Side-chain replacements in a nanobody designed against Chloropicon glutaredoxin

The starting design was a 125-residue nanobody (VHH) whose CDR2 and CDR3 loops lay against a strand and a neighbouring helical surface of its target, a glutaredoxin from Chloropicon. All structures and outcomes described here were computed predictions, untested by experiment.

Target sequence: MPPKVILYTSSVSFGASTRGHTSNMKHILDSKGVKYEEVDLATNRERADEMVKVSGGERKLPQLHVDEKSYGGWDSVQELEDCGELSKILQV

Starting design: QVQLVESGGGLVQTGGSLRLSCAASGRTSSIRVSGWFRQAPGKEREFVSSIYFRLDLTFYANSVKGRFTISRDNAKNTVYLQMNSLKAEDTAVYYCAAGSSLSAFMRGNRGEIYWGQGTQVTVSS

This is the structural model for those sequences.
């Protein structure tokens, strides 16, 4: 079965780095052919509680969850990609 | 300026268990990943397991999944490898390793990784 993948974002982010990290995250998921749910917390504020519960308190965006586990933001995802573990986690 | 000291190796029968410890000292604040590699006679050093400190993510070579468990005691700067259901092919010198980059660590790049001196694990029938 394919993994359950959720990307939490915000369409009203204030920082250029947050927008860039979101763009990079979408690009890497798309380039790997991963199906994911994008959850924009600007229009789905109620979904922030599930993100924080799964991550153990992490609120930074963007945030990638796979099968109910947080893999953090772009910095963490890039490390996972650079060592070849991201595709294994995403089962692609 | 990081020193890694392994302990817990020894001789054990097939099916048995051992727990390896790796204590880190020195300038440990830059360490973000730690784990274990092993080298059997006549073979290249191979990845066994690692733990990425920021997210407490654990990684295992396919050959040890379900049998080995890596864990960390941050207060003691110590990483453990619990090895269960040991097989003859697990016989090797086990090296503790630590580094600041997960990607460099997983590639086994010796110039970017601190290494312990190794502890022998021998599995006999």
């Amino acid at each position: 079965m394919p993994p359950k993948v959720i990307l939490y974002t915000s369409s009203v982010s204030f920082g250029a780095s947050t927008r860039g990290h979101t763009s990079n995250m979408k690009h890497i998921l798309d380039s790997k052919g991963v199906k994911y749910e994008e959850v924009d917390l600007a229009t789905n504020r109620e979904r922030a509680d599930e993100m924080v519960k799964v991550s153990g308190g992490e609120r930074k965006l963007p945030q990638l969850h796979v099968d109910e586990k947080s893999y953090g933001g772009w910095d963490s995802v890039q490390e996972l990609e650079d060592c070849g573990e991201l595709s294994k986690i995403l089962q692609v | 300026q990081v020193q890694l000291v392994e302990s817990g190796g020894g001789l054990v029968q097939t099916g048995g268990s051992l727990r390896l410890s790796c204590a880190a000292s020195g300038r440990t604040s830059s360490i973000r990943v730690s784990g274990w590699f092993r080298q059997a006679p006549g073979k290249e050093r191979e990845f066994v397991s690692s733990i990425y400190f920021r997210l407490d993510l654990t990684f295992y070579a396919n050959s040890v999944k379900g049998r080995f468990t890596i864990s960390r005691d941050n207060a003691k700067n110590t990483v453990y490898l619990q090895m269960n259901s040991l097989k003859a092919e697990d016989t090797a010198v086990y090296y503790c390793a630590a580094g600041s980059s997960l990607s460099a660590f997983m590639r086994g790049n010796r110039g970017e990784i601190y290494w312990g001196q190794g502890t022998q694990v021998t599995v006999s029938s």

Residues were numbered sequentially along each chain, without an antibody scheme. In CDR2, Arg54 hydrogen-bonded to target Ser76, Leu55 rested on target Tyr71, Leu57 lay against target Lys69, Tyr71 and Leu80, and Phe59 covered target Leu80 and Glu85. In CDR3, Leu102, Ser103 and Met106 surrounded target Cys83 and reached its acidic neighbours Glu79, Asp82 and Glu85. Each round made replacements in the best nanobody so far, called the reference, and was judged against it.

1. With p.Leu102Glu and p.Arg107Tyr, the nanobody was predicted to bind more weakly. Leu102 had rested on target Glu79 and Cys83, whereas Arg107 only grazed target Asp82. The variant could not be placed reliably. Repulsion between the new carboxylate and target Glu79 was a plausible cause, although the two replacements were not separated.

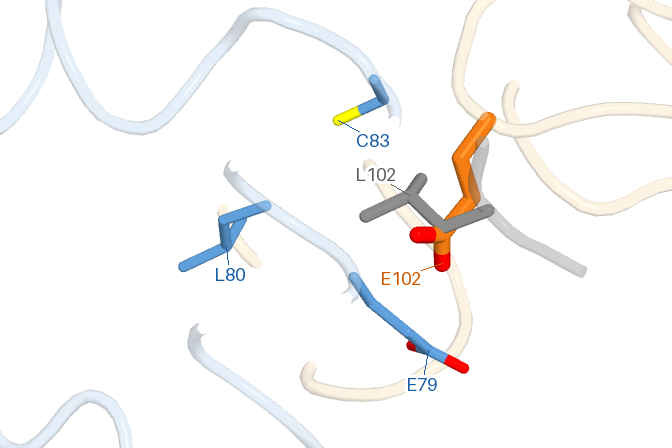
The p.Leu102Glu site with target Glu79, Leu80 and Cys83, showing the old side chain in gray, the new in orange and target residues in blue. Throughout, dashed lines are the polar contacts of just the one model drawn; the description keeps to bonds found in a majority of the models.

2. On its own, p.Leu102Arg gave a poorer predicted binder. No dependable binding arrangement emerged, even though a positive charge might seem suited to target Glu79. This suggested that leucine's nonpolar contact with that side chain and with target Cys83 mattered more than charge pairing.

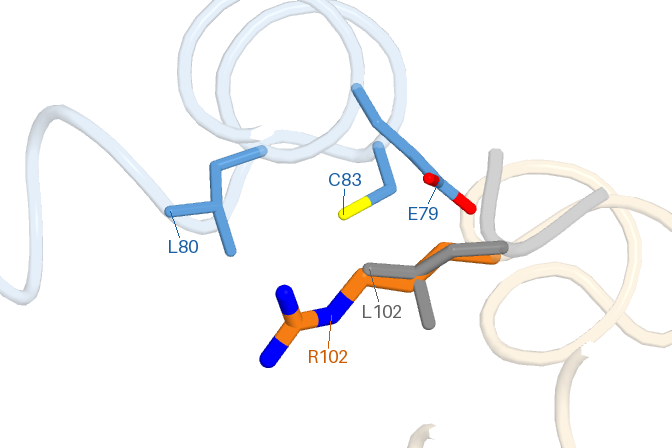
The p.Leu102Arg site with target Glu79, Leu80 and Cys83.

3. The combination of p.Tyr52Asn, p.Phe59Asn and p.Ser103Arg came out behind in the prediction. Its placement was uncertain, leaving only the old contacts as a guide. Tyr52 had merely brushed target Glu79, but losing the Phe59 ring may have uncovered target Leu80, and arginine may have been too large for serine's place against target Asp82 and Cys83.

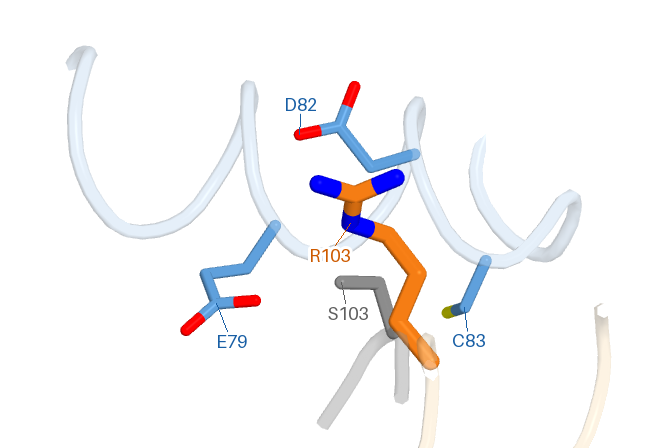
The p.Ser103Arg site, overlaid on the reference pose, with target Glu79, Asp82 and Cys83.

4. A variant carrying p.Leu55Lys and p.Ser103Thr was inferior by the score. It too lacked a trustworthy pose. Lysine put a charge where leucine had met the ring of target Tyr71, and threonine added a methyl branch beside target Asp82 and Cys83. Either could have been responsible.

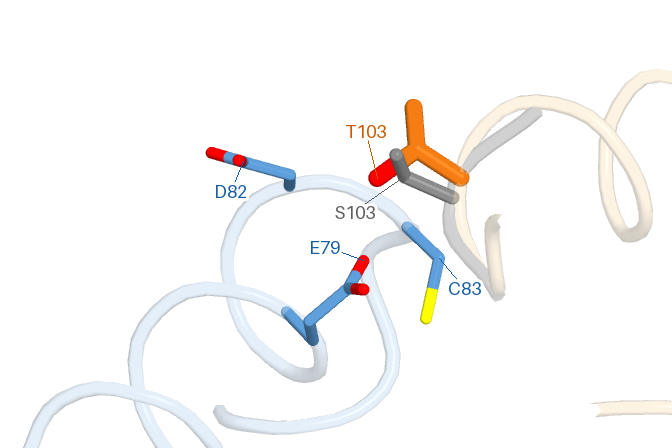
The p.Ser103Thr site, overlaid on the reference pose, with target Glu79, Asp82 and Cys83.

5. With p.Arg54Lys, p.Ser100Ala and p.Ser101Arg, the nanobody was predicted to bind more tightly and became the reference. Lys54 lost arginine's hydrogen bond to target Ser76, Ala100 made no lasting contact, and Arg101 only skimmed target Glu79, as serine had. Binder Ser103, however, gained a hydrogen bond to that glutamate. This bond, or the extra positive charge near an acidic helix, may have helped.

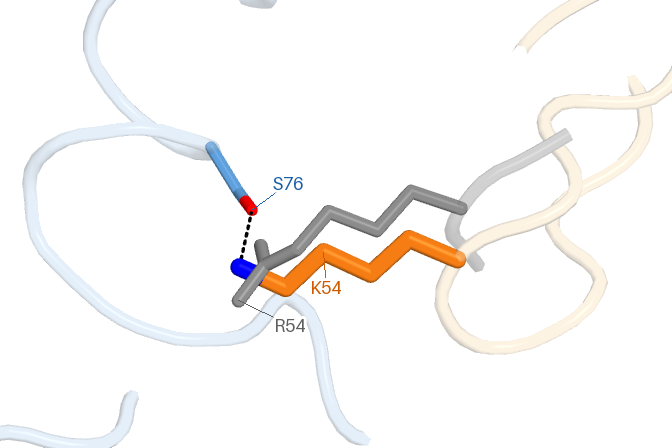
The p.Arg54Lys site with target Ser76.

6. The single replacement p.Met106Glu made the modelled interface deteriorate sharply. Methionine had lain across target Cys83 and Glu85, and the variant found no convincing position. Glutamate probably both removed a flexible nonpolar contact and brought like charges together.

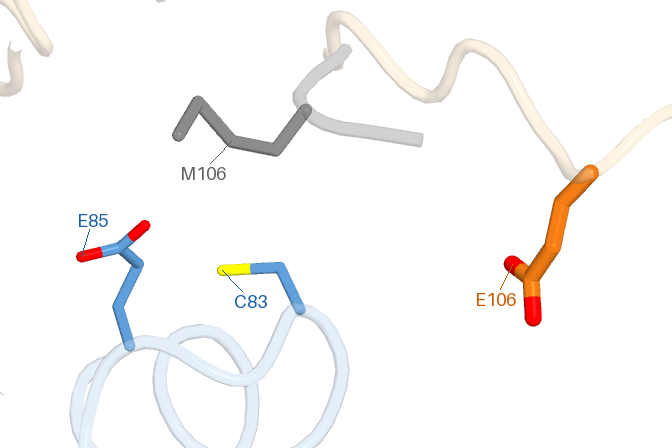
The p.Met106Glu site, overlaid on the reference pose, with target Cys83 and Glu85.

7. In CDR3, p.Phe105Val came out ahead in the prediction and was kept. Neither side chain touched the target consistently. Elsewhere, binder Tyr52 gained a hydrogen bond to target Ser76 while Ser103 lost its recently formed one to target Glu79, so the smaller residue may have acted indirectly, letting the loops settle differently.

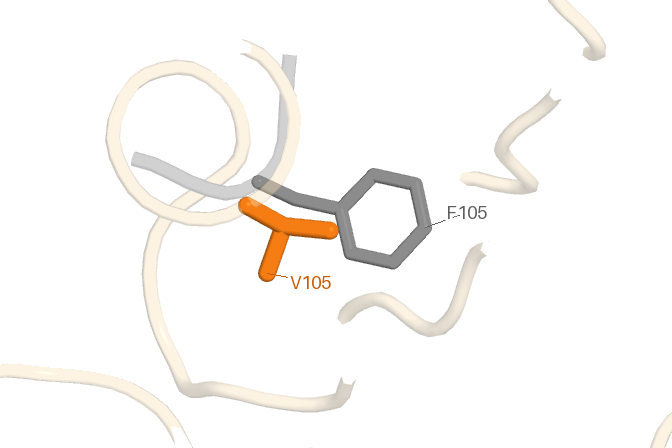
The p.Phe105Val site, with no target residue near enough to draw.

8. Together, p.Ser34Ala and p.Ser103Ala produced a better predicted binder, and both were carried forward. Position 34 in CDR1 stayed out of the interface. Ala103 preserved serine's contacts with target Asp82 and Cys83, while binder Leu57 left target Lys69. A small nonpolar group plausibly suited the cysteine, but the gain could not be assigned to either replacement.

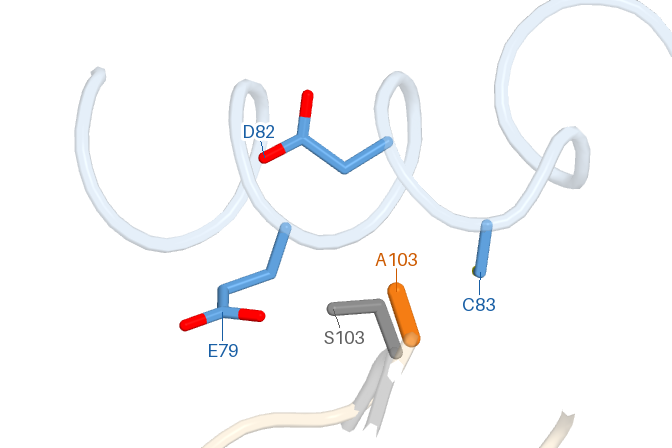
The p.Ser103Ala site with target Glu79, Asp82 and Cys83.

9. The pair p.Asp56Asn and p.Met106Tyr was far inferior by the score. Position 56 made no stable contact. Tyr106 still met target Cys83 and Glu85 and added a hydrogen bond to the latter, and binder Leu102 reached target Leu80, but Arg101 lost a salt bridge with target Glu79. These contacts did not readily explain so large a decline.

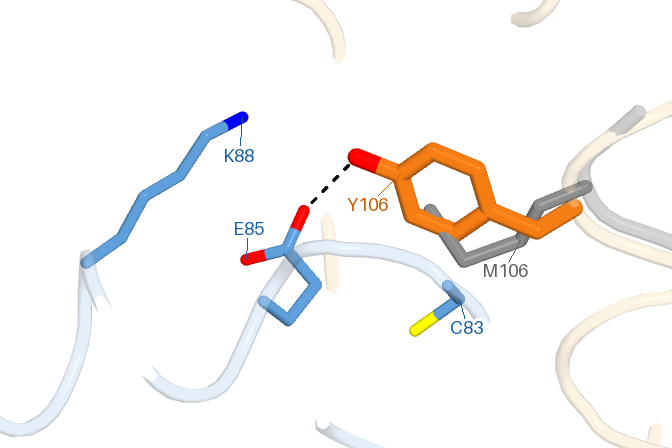
The p.Met106Tyr site with target Cys83, Glu85 and Lys88.

10. After p.Leu57His alone, binding was predicted to be weaker. Leucine had spanned target Tyr71 and Leu80; histidine kept the tyrosine and hydrogen-bonded to the backbone of target Ser70, but left Leu80. The polar bond apparently did not repay the lost hydrophobic contact, even with binder Tyr52 and Leu55 newly touching target Glu79 and Ser70, respectively.

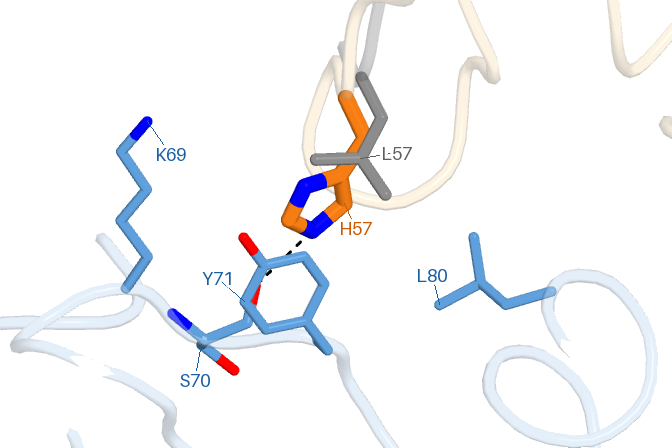
The p.Leu57His site with target Lys69, Ser70, Tyr71 and Leu80.

11. Combining p.Tyr52Gly, p.Ala100Met and p.Leu102Gln gave a much poorer predicted binder. Glycine abolished tyrosine's hydrogen bond and packing with target Ser76, and Met100 made no persistent contact. Gln102 retained the backbone hydrogen bond to target Glu79 but lost leucine's packing on that residue and Cys83. Other contacts shifted, and a new salt bridge from Lys54 to target Glu58 evidently could not compensate for losses in both loops.

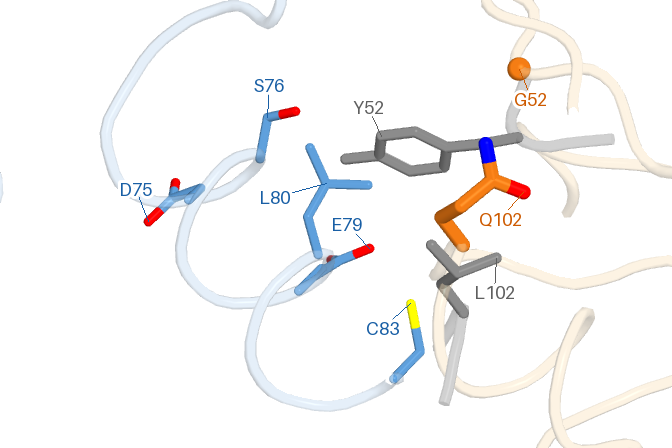
The p.Leu102Gln and p.Tyr52Gly sites with target Asp75, Ser76, Glu79, Leu80 and Cys83.

12. The set p.Val33Ala, p.Asp56Asn and p.Ile113Asn was superior by the score and became the reference. None of these positions engaged the target steadily, and binder Arg101 lost its salt bridge with target Glu79, so the contacts left the gain unexplained. Since Asn56 and the same loss were tolerated here, the bulky Tyr106 became the likelier cause of the decline in round 9.

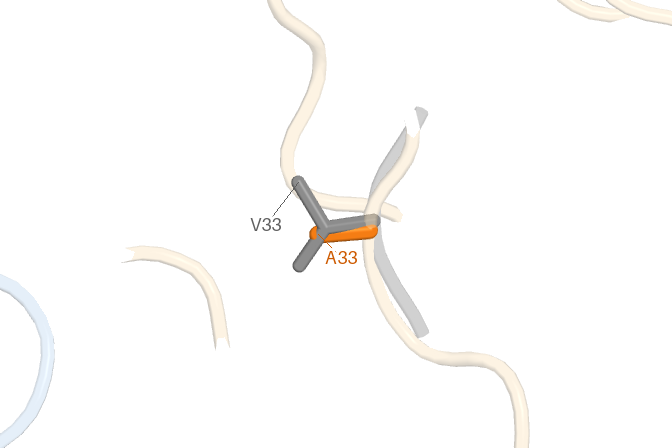
The p.Val33Ala site, with no target residue within drawing range.

13. With p.Leu57Ser, p.Phe59Gln and p.Arg101Lys, the modelled interface deteriorated greatly. Ser57 lost target Tyr71 and scarcely reached Leu80, while Gln59 still lay on target Glu85 and Lys101 remained marginal. The hydrogen bond from binder Tyr52 to target Ser76 also disappeared. Making two hydrophobic side chains polar probably loosened CDR2.

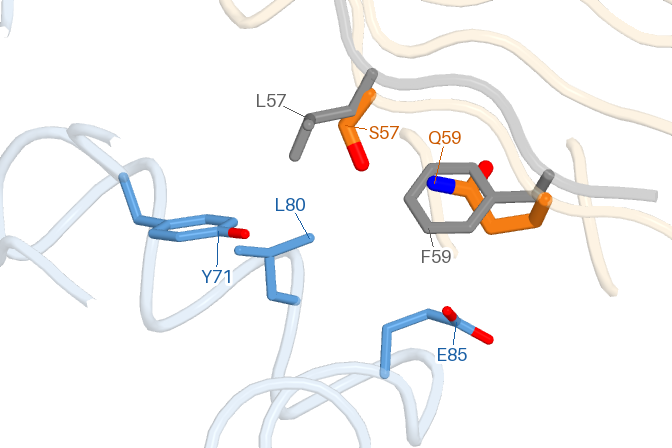
The p.Leu57Ser and p.Phe59Gln sites with target Tyr71, Leu80 and Glu85.

14. A variant bearing p.Lys54Thr, p.Leu57Val and p.Ala103Val came out far behind in the prediction. Positions 54 and 103 kept their contacts, but the shorter Val57 held target Tyr71 without reaching Leu80. Binder Leu55 gained target Ser70, and Tyr52 again lost its bond to target Ser76. Reduced reach at 57 or added bulk at 103 may have displaced the loops.

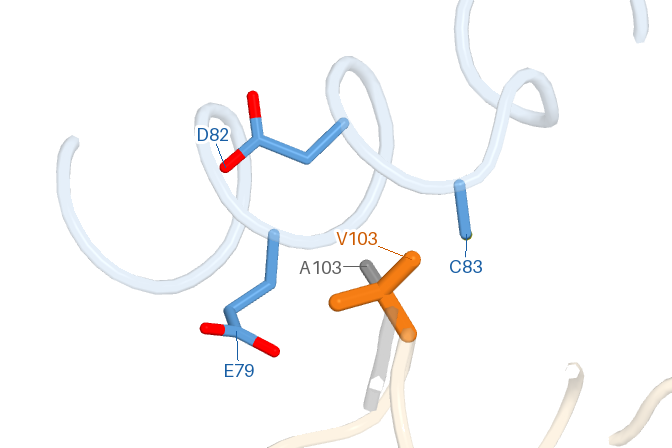
The p.Ala103Val site with target Glu79, Asp82 and Cys83.

15. In CDR2, p.Thr58Pro improved the modelled interface and was retained. Neither residue contacted the target consistently, and no altered contact accounted for the gain. Proline restricts the backbone and may have steadied its neighbours, Leu57 and Phe59.

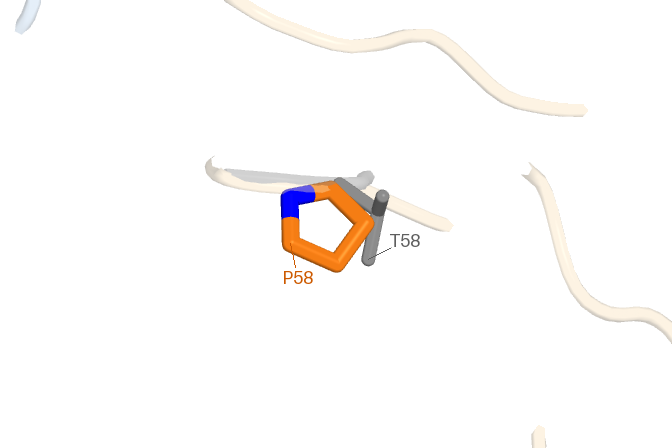
The p.Thr58Pro site, with no target residue close enough to show.

16. With p.Leu57Phe and p.Ala103Ile, the nanobody was predicted to bind much more weakly. Phe57 kept target Tyr71 and added Lys69 and Ile89. Ile103, however, held target Cys83 without Asp82, and binder Met106 lost target Glu85. Isoleucine may have wedged CDR3 away from the helix, although a cost from phenylalanine could not be excluded.

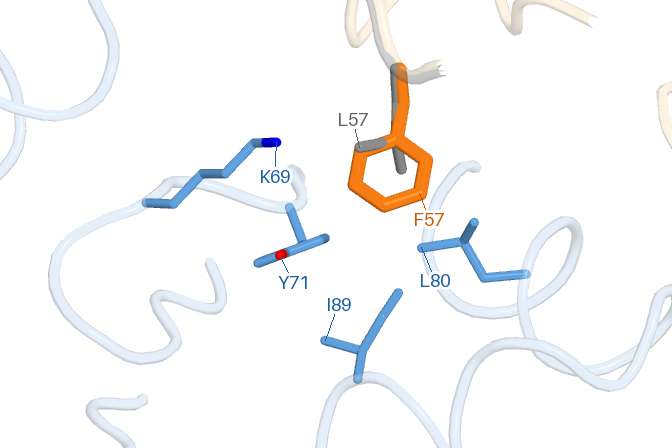
The p.Leu57Phe site with target Lys69, Tyr71, Leu80 and Ile89.

The best design was the reference from round 15, which accumulated the replacements of rounds 5, 7, 8, 12 and 15. It was a far better predicted binder than the starting nanobody, and its interface was modelled with confidence.

Final design: QVQLVESGGGLVQTGGSLRLSCAASGRTSSIRAAGWFRQAPGKEREFVSSIYFKLNLPFYANSVKGRFTISRDNAKNTVYLQMNSLKAEDTAVYYCAAGARLAAVMRGNRGENYWGQGTQVTVSS

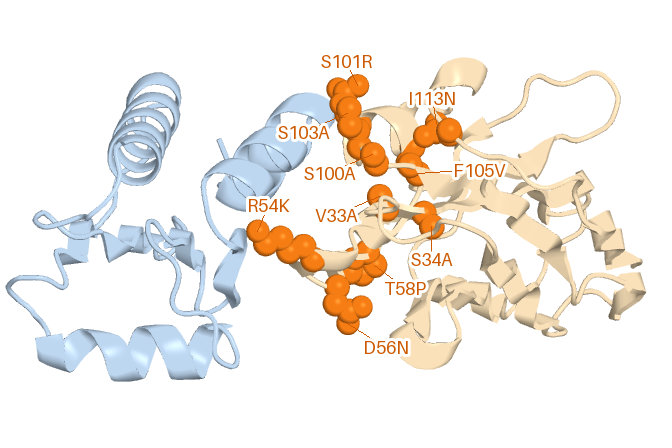
The final complex, with the target pale blue, the binder pale orange and side chains differing from the start as orange spheres.

Overall, the predictions favored nonpolar side chains of closely matched size, despite the target's acidic surface. In CDR3, these were Leu102, Ala103 and Met106 around target Cys83, with a backbone hydrogen bond from Leu102 to target Glu79. In CDR2, they were Leu55 and Leu57 on target Tyr71 and the aromatic Phe59 on target Leu80 and Glu85. Polar support came from Tyr52, hydrogen-bonded to target Ser76, and Lys54, which formed a salt bridge with target Asp75 in the final model.

The predictions disfavored arginine at binder position 102, glutamate at 106 and histidine at 57. On the weaker evidence of combined replacements, they also disfavored other polar residues at 55, 57, 59 and 102, valine or phenylalanine at 57, tyrosine at 106, anything larger than serine at 103, and removal of Tyr52. The favored designs preserved the hydrophobic contacts and changed mostly residues beside or outside the interface.